# Sequential mutations in a minibinder against the acetolactate synthase small subunit

The target was the acetolactate synthase small subunit from an Acidobacteriota bacterium.

Target sequence: MLTILVVHVENHPGVLNRVASLFRRRGFNIESLAVGRTEKPGFSRMTIVVDTDEGGATRLEANLYKLVEVLQVDNLTSAAALCRDLAIIKVNLKPESRRELLELARDLGARVLRETSEYLMLEATETEDKIDSLVERLSGYGILEMARTGRVAMRY

Starting design, a 93-residue minibinder: SAREELFEFSIARLKRIFDLILAGELDAEQFFKVLEKLKRNFPELADEIEPAIREIRALFEKVKADSSEESRDEARAKAYEILEKLLEAFRRQ

Predicted complex (target, then binder):
């Protein structure tokens, strides 16, 4: 089962490494990790997706609180929460398929950032499932490059 | 401010740590480690934090002697009250 943890930390050197090492030492596999600054200077927010059960999530939370820099752990797994991945994708562009590709991007909620004679650059900010569907549909045209974040999550 | 945010996070952290200790997932020493750090970072509140340390230590001893759900609920309510008073004292600064 995928568990979603939001971890607020003091932004000190080495804090990310200490968090990641805890997951490794305890045998948890991080499925997704997104880290960024908060609206307050000196703090970072981590959205961590890990495959565990409810008991494992509670034990992980307790272990995270042992780290000096960890200020708050919030388990959003069963919460009403907004979740988003960002993907930027360069897709091979041929004249004969241009219209079809543009219509597909629009239908799947992707925004065209740039078009050249060789490729279309798309941006999508959506749920993981919708990004997966977009990638699957685009694969037939030839994906030249993709940059994809881990999930960002926030409780409603 | 970053300082205000740190204090507010610390209070919320302490509440959750208290709950995890009652659930048997953390030792009481983790609570006092965080609270002592709070005292070091906010020496202007030492007069409020030191009695809080003593009161909460007594709560842990009480729960150790009586581990009933009623005793744990009572201790949680009192600990939360103590921590809220610390937050109120900070906000008056």
């Amino acid at each position: 089962m995928l568990t979603i943890l939001v971890v607020h930390v003091e932004n000190h050197p080495g804090v990310l490494n200490r968090v990641a090492s805890l997951f490794r030492r305890r045998g948890f596999n991080i499925e997704s990790l997104a880290v960024g600054r908060t609206e307050k200077p000196g703090f970072s927010r981590m959205t961590i997706v890990v495959d565990t059960d409810e008991g494992g999530a509670t034990r992980l939370e307790a272990n995270l609180y042992k780290l000096v820099e960890v200020l708050q752990v919030d388990n959003l797994t069963s919460a009403a929460a907004l979740c988003r991945d960002l993907a930027i994708i360069k897709v091979n562009l041929k004249p004969e398929s241009r219209r079809e590709l543009l219509e597909l991007a629009r239908d799947l909620g992707a925004r065209v950032l740039r078009e050249t004679s060789e490729y279309l650059m798309l941006e999508a900010t959506e749920t993981e499932d919708k990004i997966d569907s977009l990638v699957e549909r685009l694969s037939g045209y030839g994906i030249l490059e993709m940059a994809r974040t881990g999930r960002v999550a926030m409780r409603y | 401010s970053a300082r205000e945010e740190l204090f507010e996070f610390s209070i919320a952290r302490l509440k959750r740590i208290f709950d995890l200790i009652l659930a048997g997932e953390l030792d009481a020493e983790q609570f006092f480690k965080v609270l002592e750090k709070l005292k070091r970072n906010f020496p202007e509140l030492a007069d409020e934090i030191e009695p809080a340390i003593r009161e909460i230590r007594a709560l842990f001893e009480k729960v150790k002697a009586d581990s009933s759900e009623e005793s744990r609920d009572e201790a949680r309510a009192k600990a939360y009250e103590i921590l809220e008073k610390l937050l109120e004292a900070f906000r008056r600064q």

Every structure and every binding effect described below was computed, not measured.

## L26R

The first design carried the single mutation L26R, and it scored far below the starting design in the prediction. Binder L26 sits in the loop after the first helix, where its side chain rested against A62 and K66 on a target helix. With R26 in its place, the model no longer settled on a trustworthy placement for the binder. A likely reason is charge: arginine put a positive group where a greasy side chain had met alanine and the positively charged K66. The starting design remained the working design.

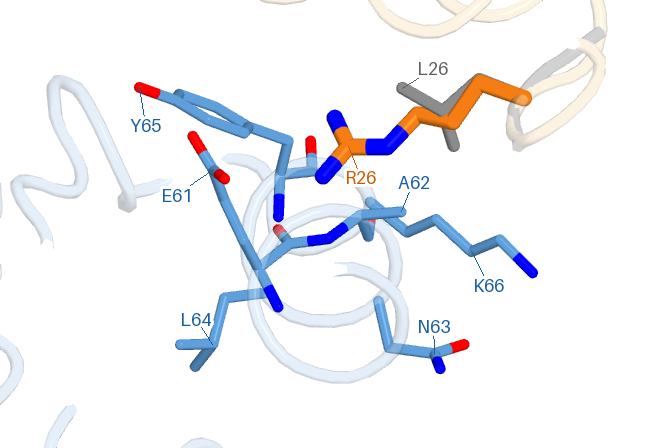
Close-up of L26R laid onto the earlier design's pose, with the old side chain in gray, the new one in orange and target residues, including A62, Y65 and K66, in blue. Each close-up shows one of several predicted models, with close polar atoms joined by dashes; only those that persist from model to model count as bonds in the text.

## R16I

Mutation R16I, on the binder's first helix, came out far behind the working design. The original R16 formed a salt bridge with target E61 and lay against target Y65. Isoleucine is uncharged and cannot pair with E61, and no reliable pose was predicted for the variant. The loss of that charge pairing probably mattered, although without a dependable pose the new contacts could not be examined. The starting design was kept.

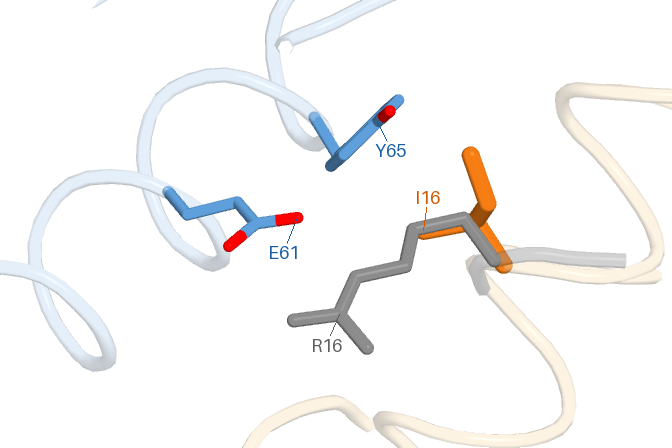
Close-up of R16I, with target residues E61 and Y65.

## L6Y and E25Y

This design combined L6Y, on the first helix, with E25Y, in the loop that follows it, and the modelled interaction became much stronger. Binder L6 had made only slight contact with target E10 and L71, whereas Y6 lay firmly against both. At the other site, E25 had touched T58 on a target helix, and Y25 reached R59 as well. Larger aromatic side chains plausibly gave both positions more surface to bury, but the two mutations were made together and their shares cannot be separated. The double mutant became the working design.

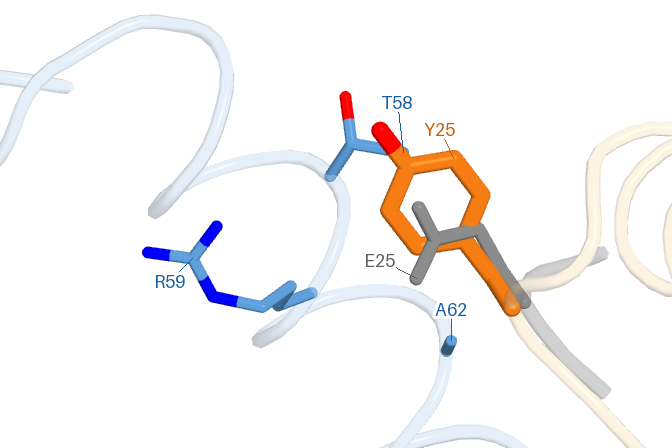
Close-up of E25Y, with target residues T58, R59 and A62.

## F9R and Y25N

Mutations F9R and Y25N together were predicted to diminish binding severely. In the working design, F9 on the first helix covered target H8, F43, L71 and Q72. The replacement R9 kept H8 and L71 and gained a hydrogen bond to Q72, but lost F43. Meanwhile N25 kept only a faint contact with T58 and A62, where Y25 had rested on T58 and R59. Both changes exchanged an aromatic ring for a polar side chain, which probably cost nonpolar contact, though the design does not show which exchange hurt more. The working design was unchanged.

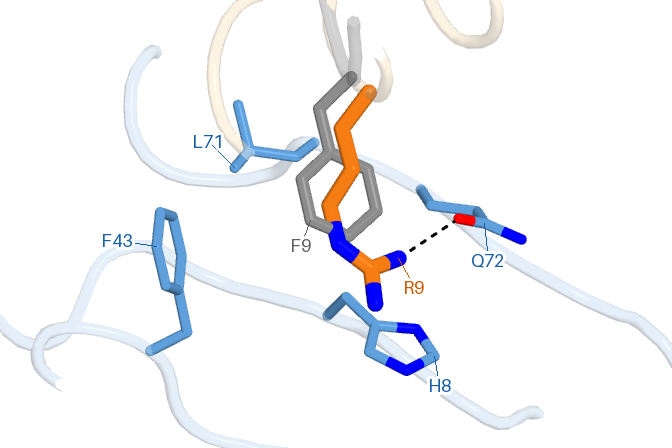
Close-up of F9R, with target residues H8, F43, L71 and Q72.

## R13Q and L26M

With R13Q and L26M introduced together, the design scored level with the working design. Binder R13, on the first helix, lay against target Y65 and L71 and made side-chain hydrogen bonds to the backbone of L67, V68 and V70. Q13 kept both neighbors and the bonds to V68 and V70, losing only the one to L67. In the loop, M26 stayed on A62 but met Y65 instead of K66. Elsewhere, binder Q30 gained a hydrogen bond to the backbone of K66, and K33 came to rest on V68. Glutamine is polar and methionine nonpolar, so each site kept much of its character, which may explain the even result. Neither mutation was carried forward.

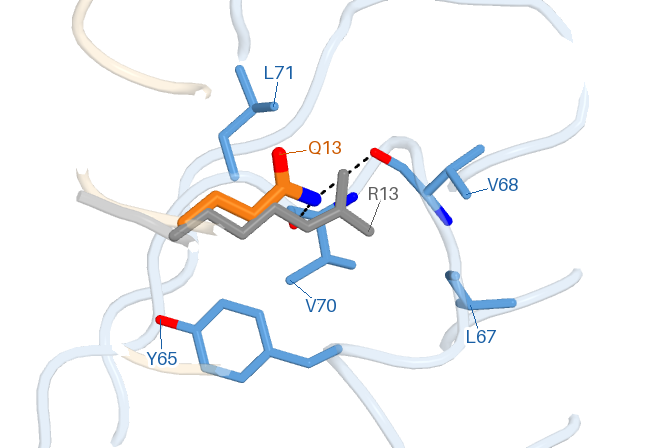
Close-up of R13Q, with target residues Y65, L67, V68, V70 and L71.

## A2L and R13E

The pair A2L and R13E had a strongly negative predicted effect. Near the start of the first helix, A2 had only grazed target P41 and F43, and L2 made a fuller contact with F43. At position 13, E13 still lay against Y65 and L71, but all three side-chain hydrogen bonds to the target backbone were gone. Reversing the charge at position 13 probably removed more than the leucine added, an inference the paired design cannot prove. The working design still carried A2 and R13.

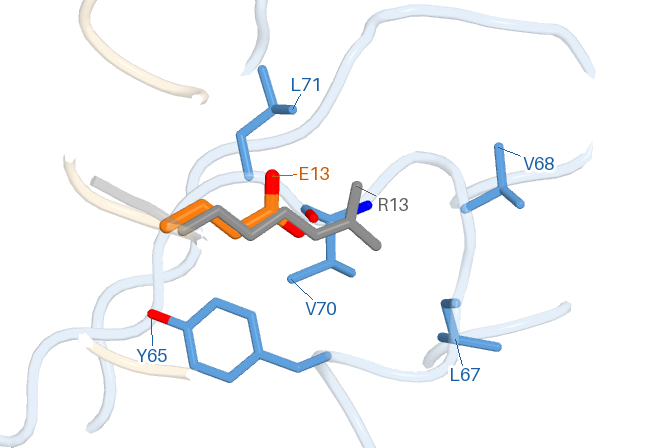
Close-up of R13E, with target residues Y65, L67, V68, V70 and L71.

## R16L

Mutation R16L fell far behind the working design in the prediction. Here too the residue being replaced held a salt bridge with target E61 and a contact with Y65. Leucine is nonpolar and could not offer the charge, and the modelled complex lacked a pose that could be trusted. The result is consistent with a need for a positive side chain facing E61. R16 was retained.

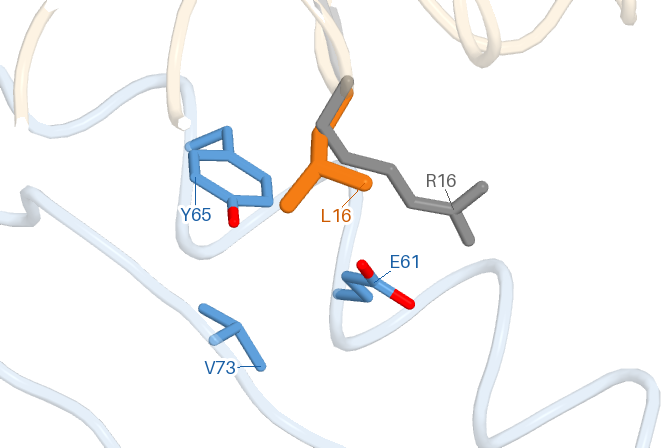
Close-up of R16L, with target residues E61, Y65 and V73.

## F9Q and Y25Q

When F9Q and Y25Q were combined, the modelled interaction became far weaker. F9 had covered H8, F43, L71 and Q72 on the target, and Y25 had lain on T58 and R59. No dependable placement emerged with glutamine at both positions. Glutamine is polar and lacks an aromatic ring, so lost nonpolar contact is a reasonable explanation, but the design does not say which position was responsible. The working design stayed as it was.

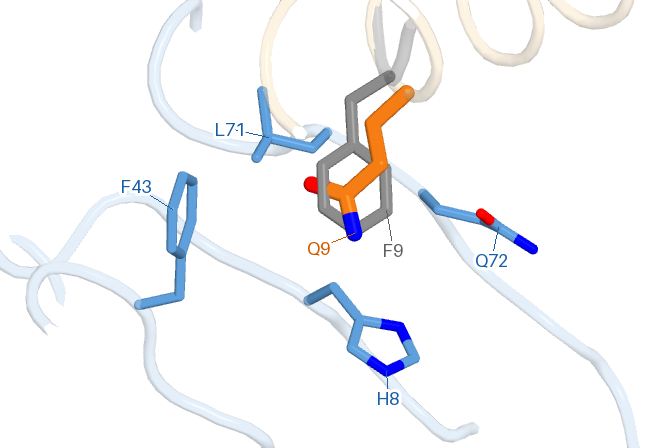
Close-up of F9Q, with target residues H8, F43, L71 and Q72.

## A2Y

The single mutation A2Y was predicted to boost binding, by a clear margin. Alanine at this position had brushed P41 and F43 and no more. Y2 rested on target G42 and F43 and formed a hydrogen bond to E10. Tyrosine supplies both an aromatic ring and a polar hydroxyl, a combination that suits a site with a phenylalanine beside an acidic residue. The mutation was carried forward, so the working design now held Y2, Y6 and Y25.

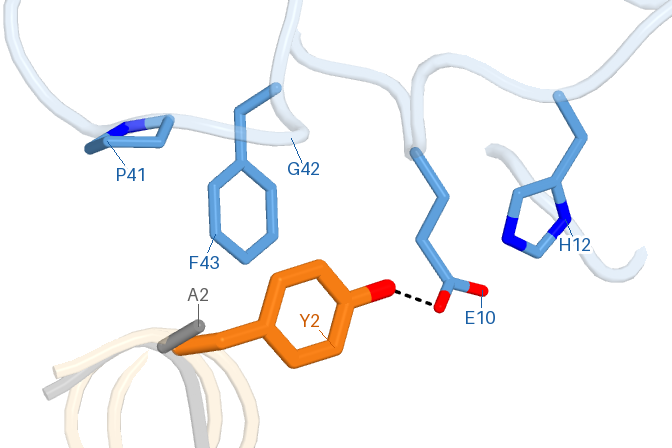
Close-up of A2Y, with target residues E10, H12, P41, G42 and F43.

## R16N and L20I

Mutations R16N and L20I, made together on the first helix, scored far below the working design. R16 had paired with target E61 and touched Y65, while L20 had lain against E61, A62 and Y65. The variant gave no reliable pose. Asparagine is polar but uncharged, so it could not replace the salt bridge, which may account for much of the loss. The part played by L20I, a subtle change between two nonpolar side chains, remains unknown. Neither mutation was kept.

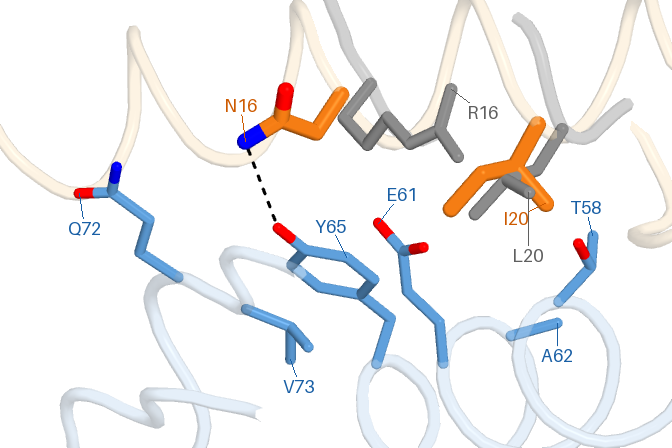
Close-up of L20I and R16N, with target residues including E61, A62 and Y65.

## Y2N and R16L

The design with Y2N and R16L came out far behind in the prediction. Y2 had bonded to target E10 and covered G42 and F43, and R16 had held its salt bridge with E61. With both altered, the model found no convincing arrangement of the two proteins. Removing a ring at one site and a charge at the other probably weakened both, but R16L alone had already been predicted to be very harmful, so little can be concluded about Y2N. The working design kept Y2 and R16.

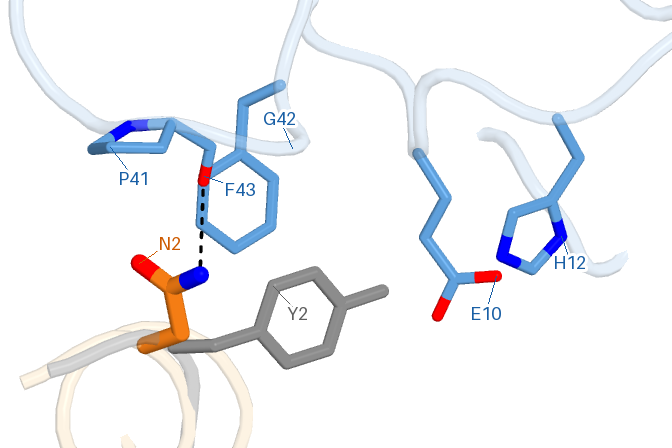
Close-up of Y2N, with target residues E10, H12, P41, G42 and F43.

## E5Q

Mutation E5Q left the predicted binding essentially unchanged. In the working design, E5 on the first helix lay against target K40 and F43 and formed a salt bridge with K40. Q5 kept both neighbors but, being uncharged, gave up the salt bridge. That pairing therefore seems to have contributed little to the prediction, perhaps because the surrounding contacts survived. E5 remained in the working design.

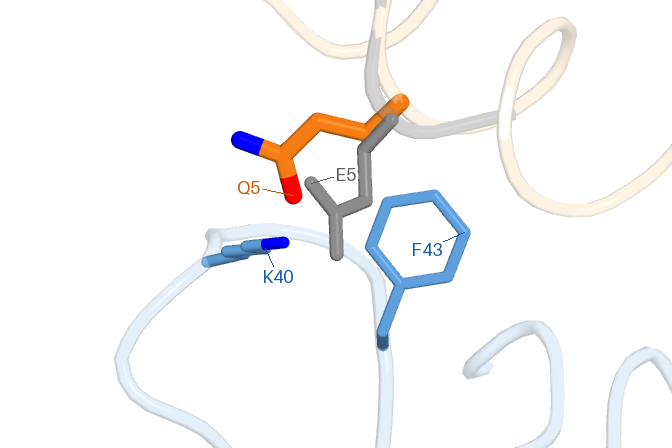
Close-up of E5Q, with target residues K40 and F43.

## Y6R and F9M

Combining Y6R with F9M placed the design below the working design, a plain loss but not a severe one. Y6 had rested on target E10 and L71. R6 formed a salt bridge with E10 but no longer touched L71. M9 kept H8, F43 and L71 and lost only Q72. The new charge pairing may not have repaid the lost nonpolar contact with L71, although the double mutation leaves the cause open. Both changes were dropped.

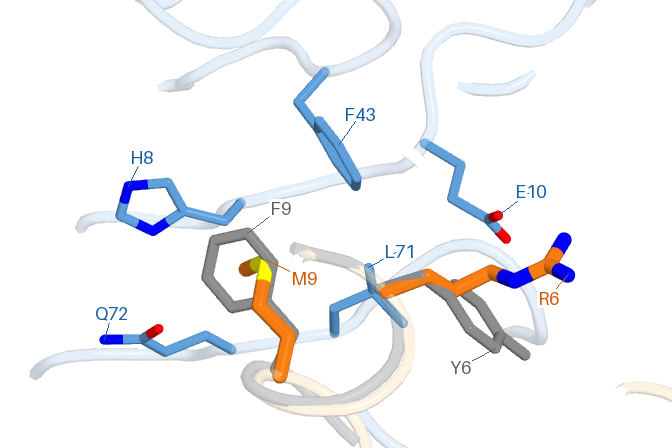
Close-up of F9M and Y6R, with target residues H8, E10, F43, L71 and Q72.

## I17Y

Mutation I17Y sharply weakened the modelled interaction. I17, on the first helix, had lain against target Y65. Y17 kept that contact and added a hydrogen bond to the backbone of Y65, yet losses appeared nearby: R13 gave up its bond to the backbone of L67, and Q30 lost both its bond to the backbone of Y65 and its contact with K66. The larger side chain may have disturbed its surroundings, costing more than its own new bond returned. I17 was retained.

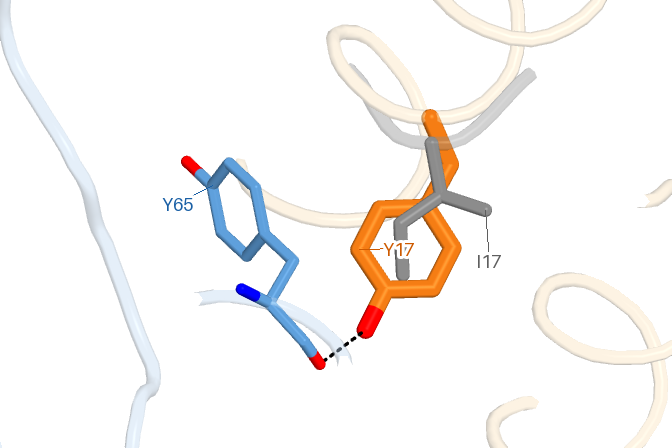
Close-up of I17Y, with target residue Y65.

## Y2L

Changing Y2 to leucine, Y2L, was predicted to diminish binding, by a plain margin. L2 kept its contact with target F43 but lost G42 and the hydrogen bond to E10. Leucine is nonpolar and has no hydroxyl, so it could serve only the greasy part of this site. The comparison suggests that the tyrosine's value went beyond simply filling space. Y2 stayed in the working design.

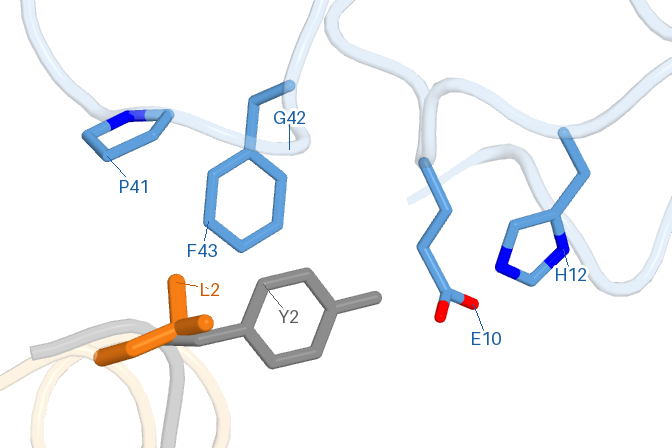
Close-up of Y2L, with target residues E10, H12, P41, G42 and F43.

## F9M and R13Q

Together, F9M and R13Q came out ahead of the working design by a clear margin. M9 held on to target H8, F43 and L71 while losing Q72. Q13 stayed against Y65 and L71 and kept its side-chain hydrogen bonds to the backbone of V68 and V70, without the one to L67. Both replacements preserved the general character of their sites, but the contacts were slightly fewer and do not explain the gain. Nor can it be assigned to either mutation. Both were carried forward into the working design.

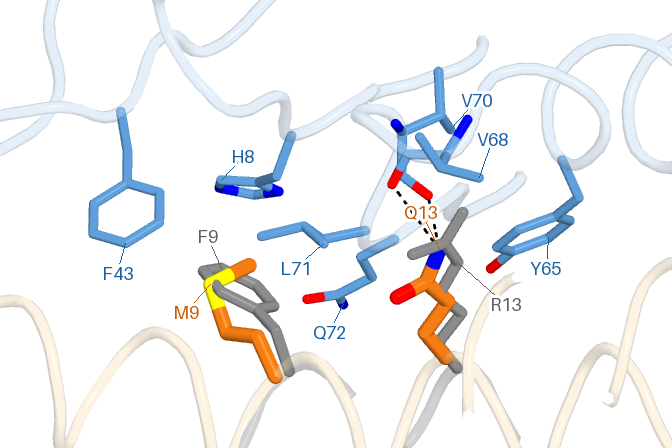
Close-up of R13Q and F9M, with target residues including H8, F43, V68, V70 and L71.

## K33R

Mutation K33R, on the second helix, made no appreciable difference to the prediction. K33 had rested on target V68. R33 did the same and added a hydrogen bond to the backbone of K66. Since lysine and arginine are both long and positively charged, a similar result is unsurprising, and the extra bond brought no visible benefit. K33 was kept.

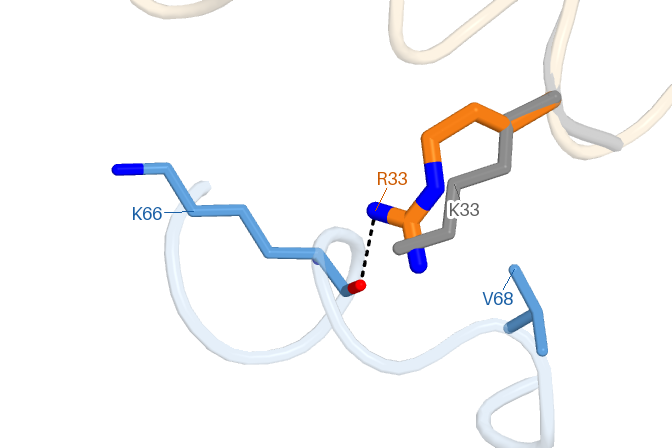
Close-up of K33R, with target residues K66 and V68.

## L20M and L26R

The combination of L20M and L26R had a strongly negative predicted effect. L20 had covered target E61, A62 and Y65, and L26 had lain on A62 and K66. The variant yielded no trustworthy pose. A positive charge at position 26, close to K66, is the likelier problem, since L26R alone had also been predicted to be very harmful. What L20M contributed cannot be told. The working design was left unchanged.

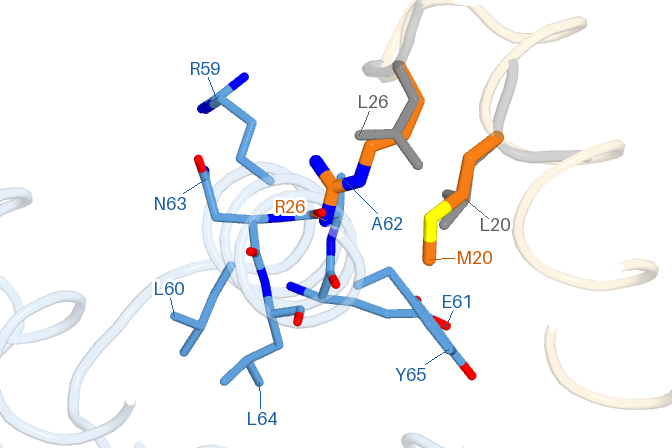
Close-up of L20M and L26R laid onto the earlier design's pose, with target residues including E61, A62 and Y65.

## Overall best design

The best design overall was the one that introduced F9M and R13Q, which also carried A2Y, L6Y and E25Y. It was predicted to bind far better than the starting design.

Final design: SYREEYFEMSIAQLKRIFDLILAGYLDAEQFFKVLEKLKRNFPELADEIEPAIREIRALFEKVKADSSEESRDEARAKAYEILEKLLEAFRRQ

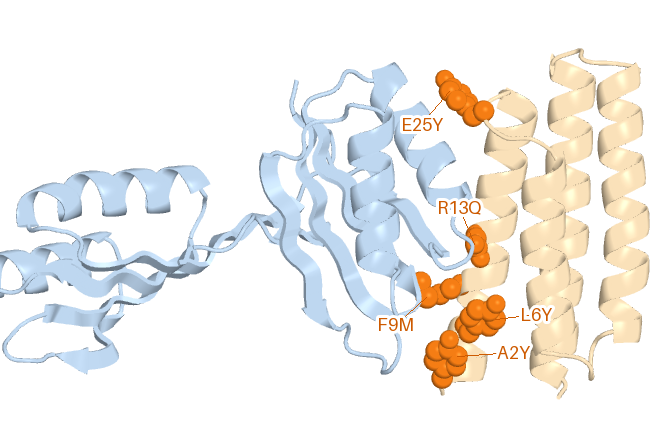
The whole final complex, with the target in pale blue, the binder in pale orange and the side chains that differ from the start as orange spheres.

## What this target wants from a binder

The predictions favor a first helix that presents nonpolar and aromatic side chains to the target, with a few polar groups at fixed points. Position 16 gave the clearest lesson. It calls for a positive side chain opposite target E61, and isoleucine and leucine each failed there as single mutations. Position 17 favors a compact nonpolar residue against target Y65, since tyrosine was heavily penalized.

Position 2 suits tyrosine, which can meet target F43 and bond to E10; alanine and leucine both scored lower in direct comparisons. Tyrosine also looks favorable at positions 6 and 25, near target L71 and T58 respectively, though those two gains arrived together. Position 9 appears to want a sizeable nonpolar side chain over H8, F43 and L71. Phenylalanine and methionine both featured in working designs, while arginine and glutamine appeared only in poor ones that also altered position 25.

At position 13, a polar side chain able to bond to the backbone of V68 and V70 is favored. Arginine and glutamine both did so, and glutamate, tested only alongside A2L, did not. Position 26 should stay nonpolar beside A62, and arginine is best avoided there. Leucine at position 20 is a sensible default, but its alternatives were never tested alone. Positions 5 and 33 tolerated the close substitutes tried, so they offer some freedom. Across the interface, an added hydrogen bond or salt bridge did not guarantee a better prediction, especially when nonpolar contact was lost in exchange.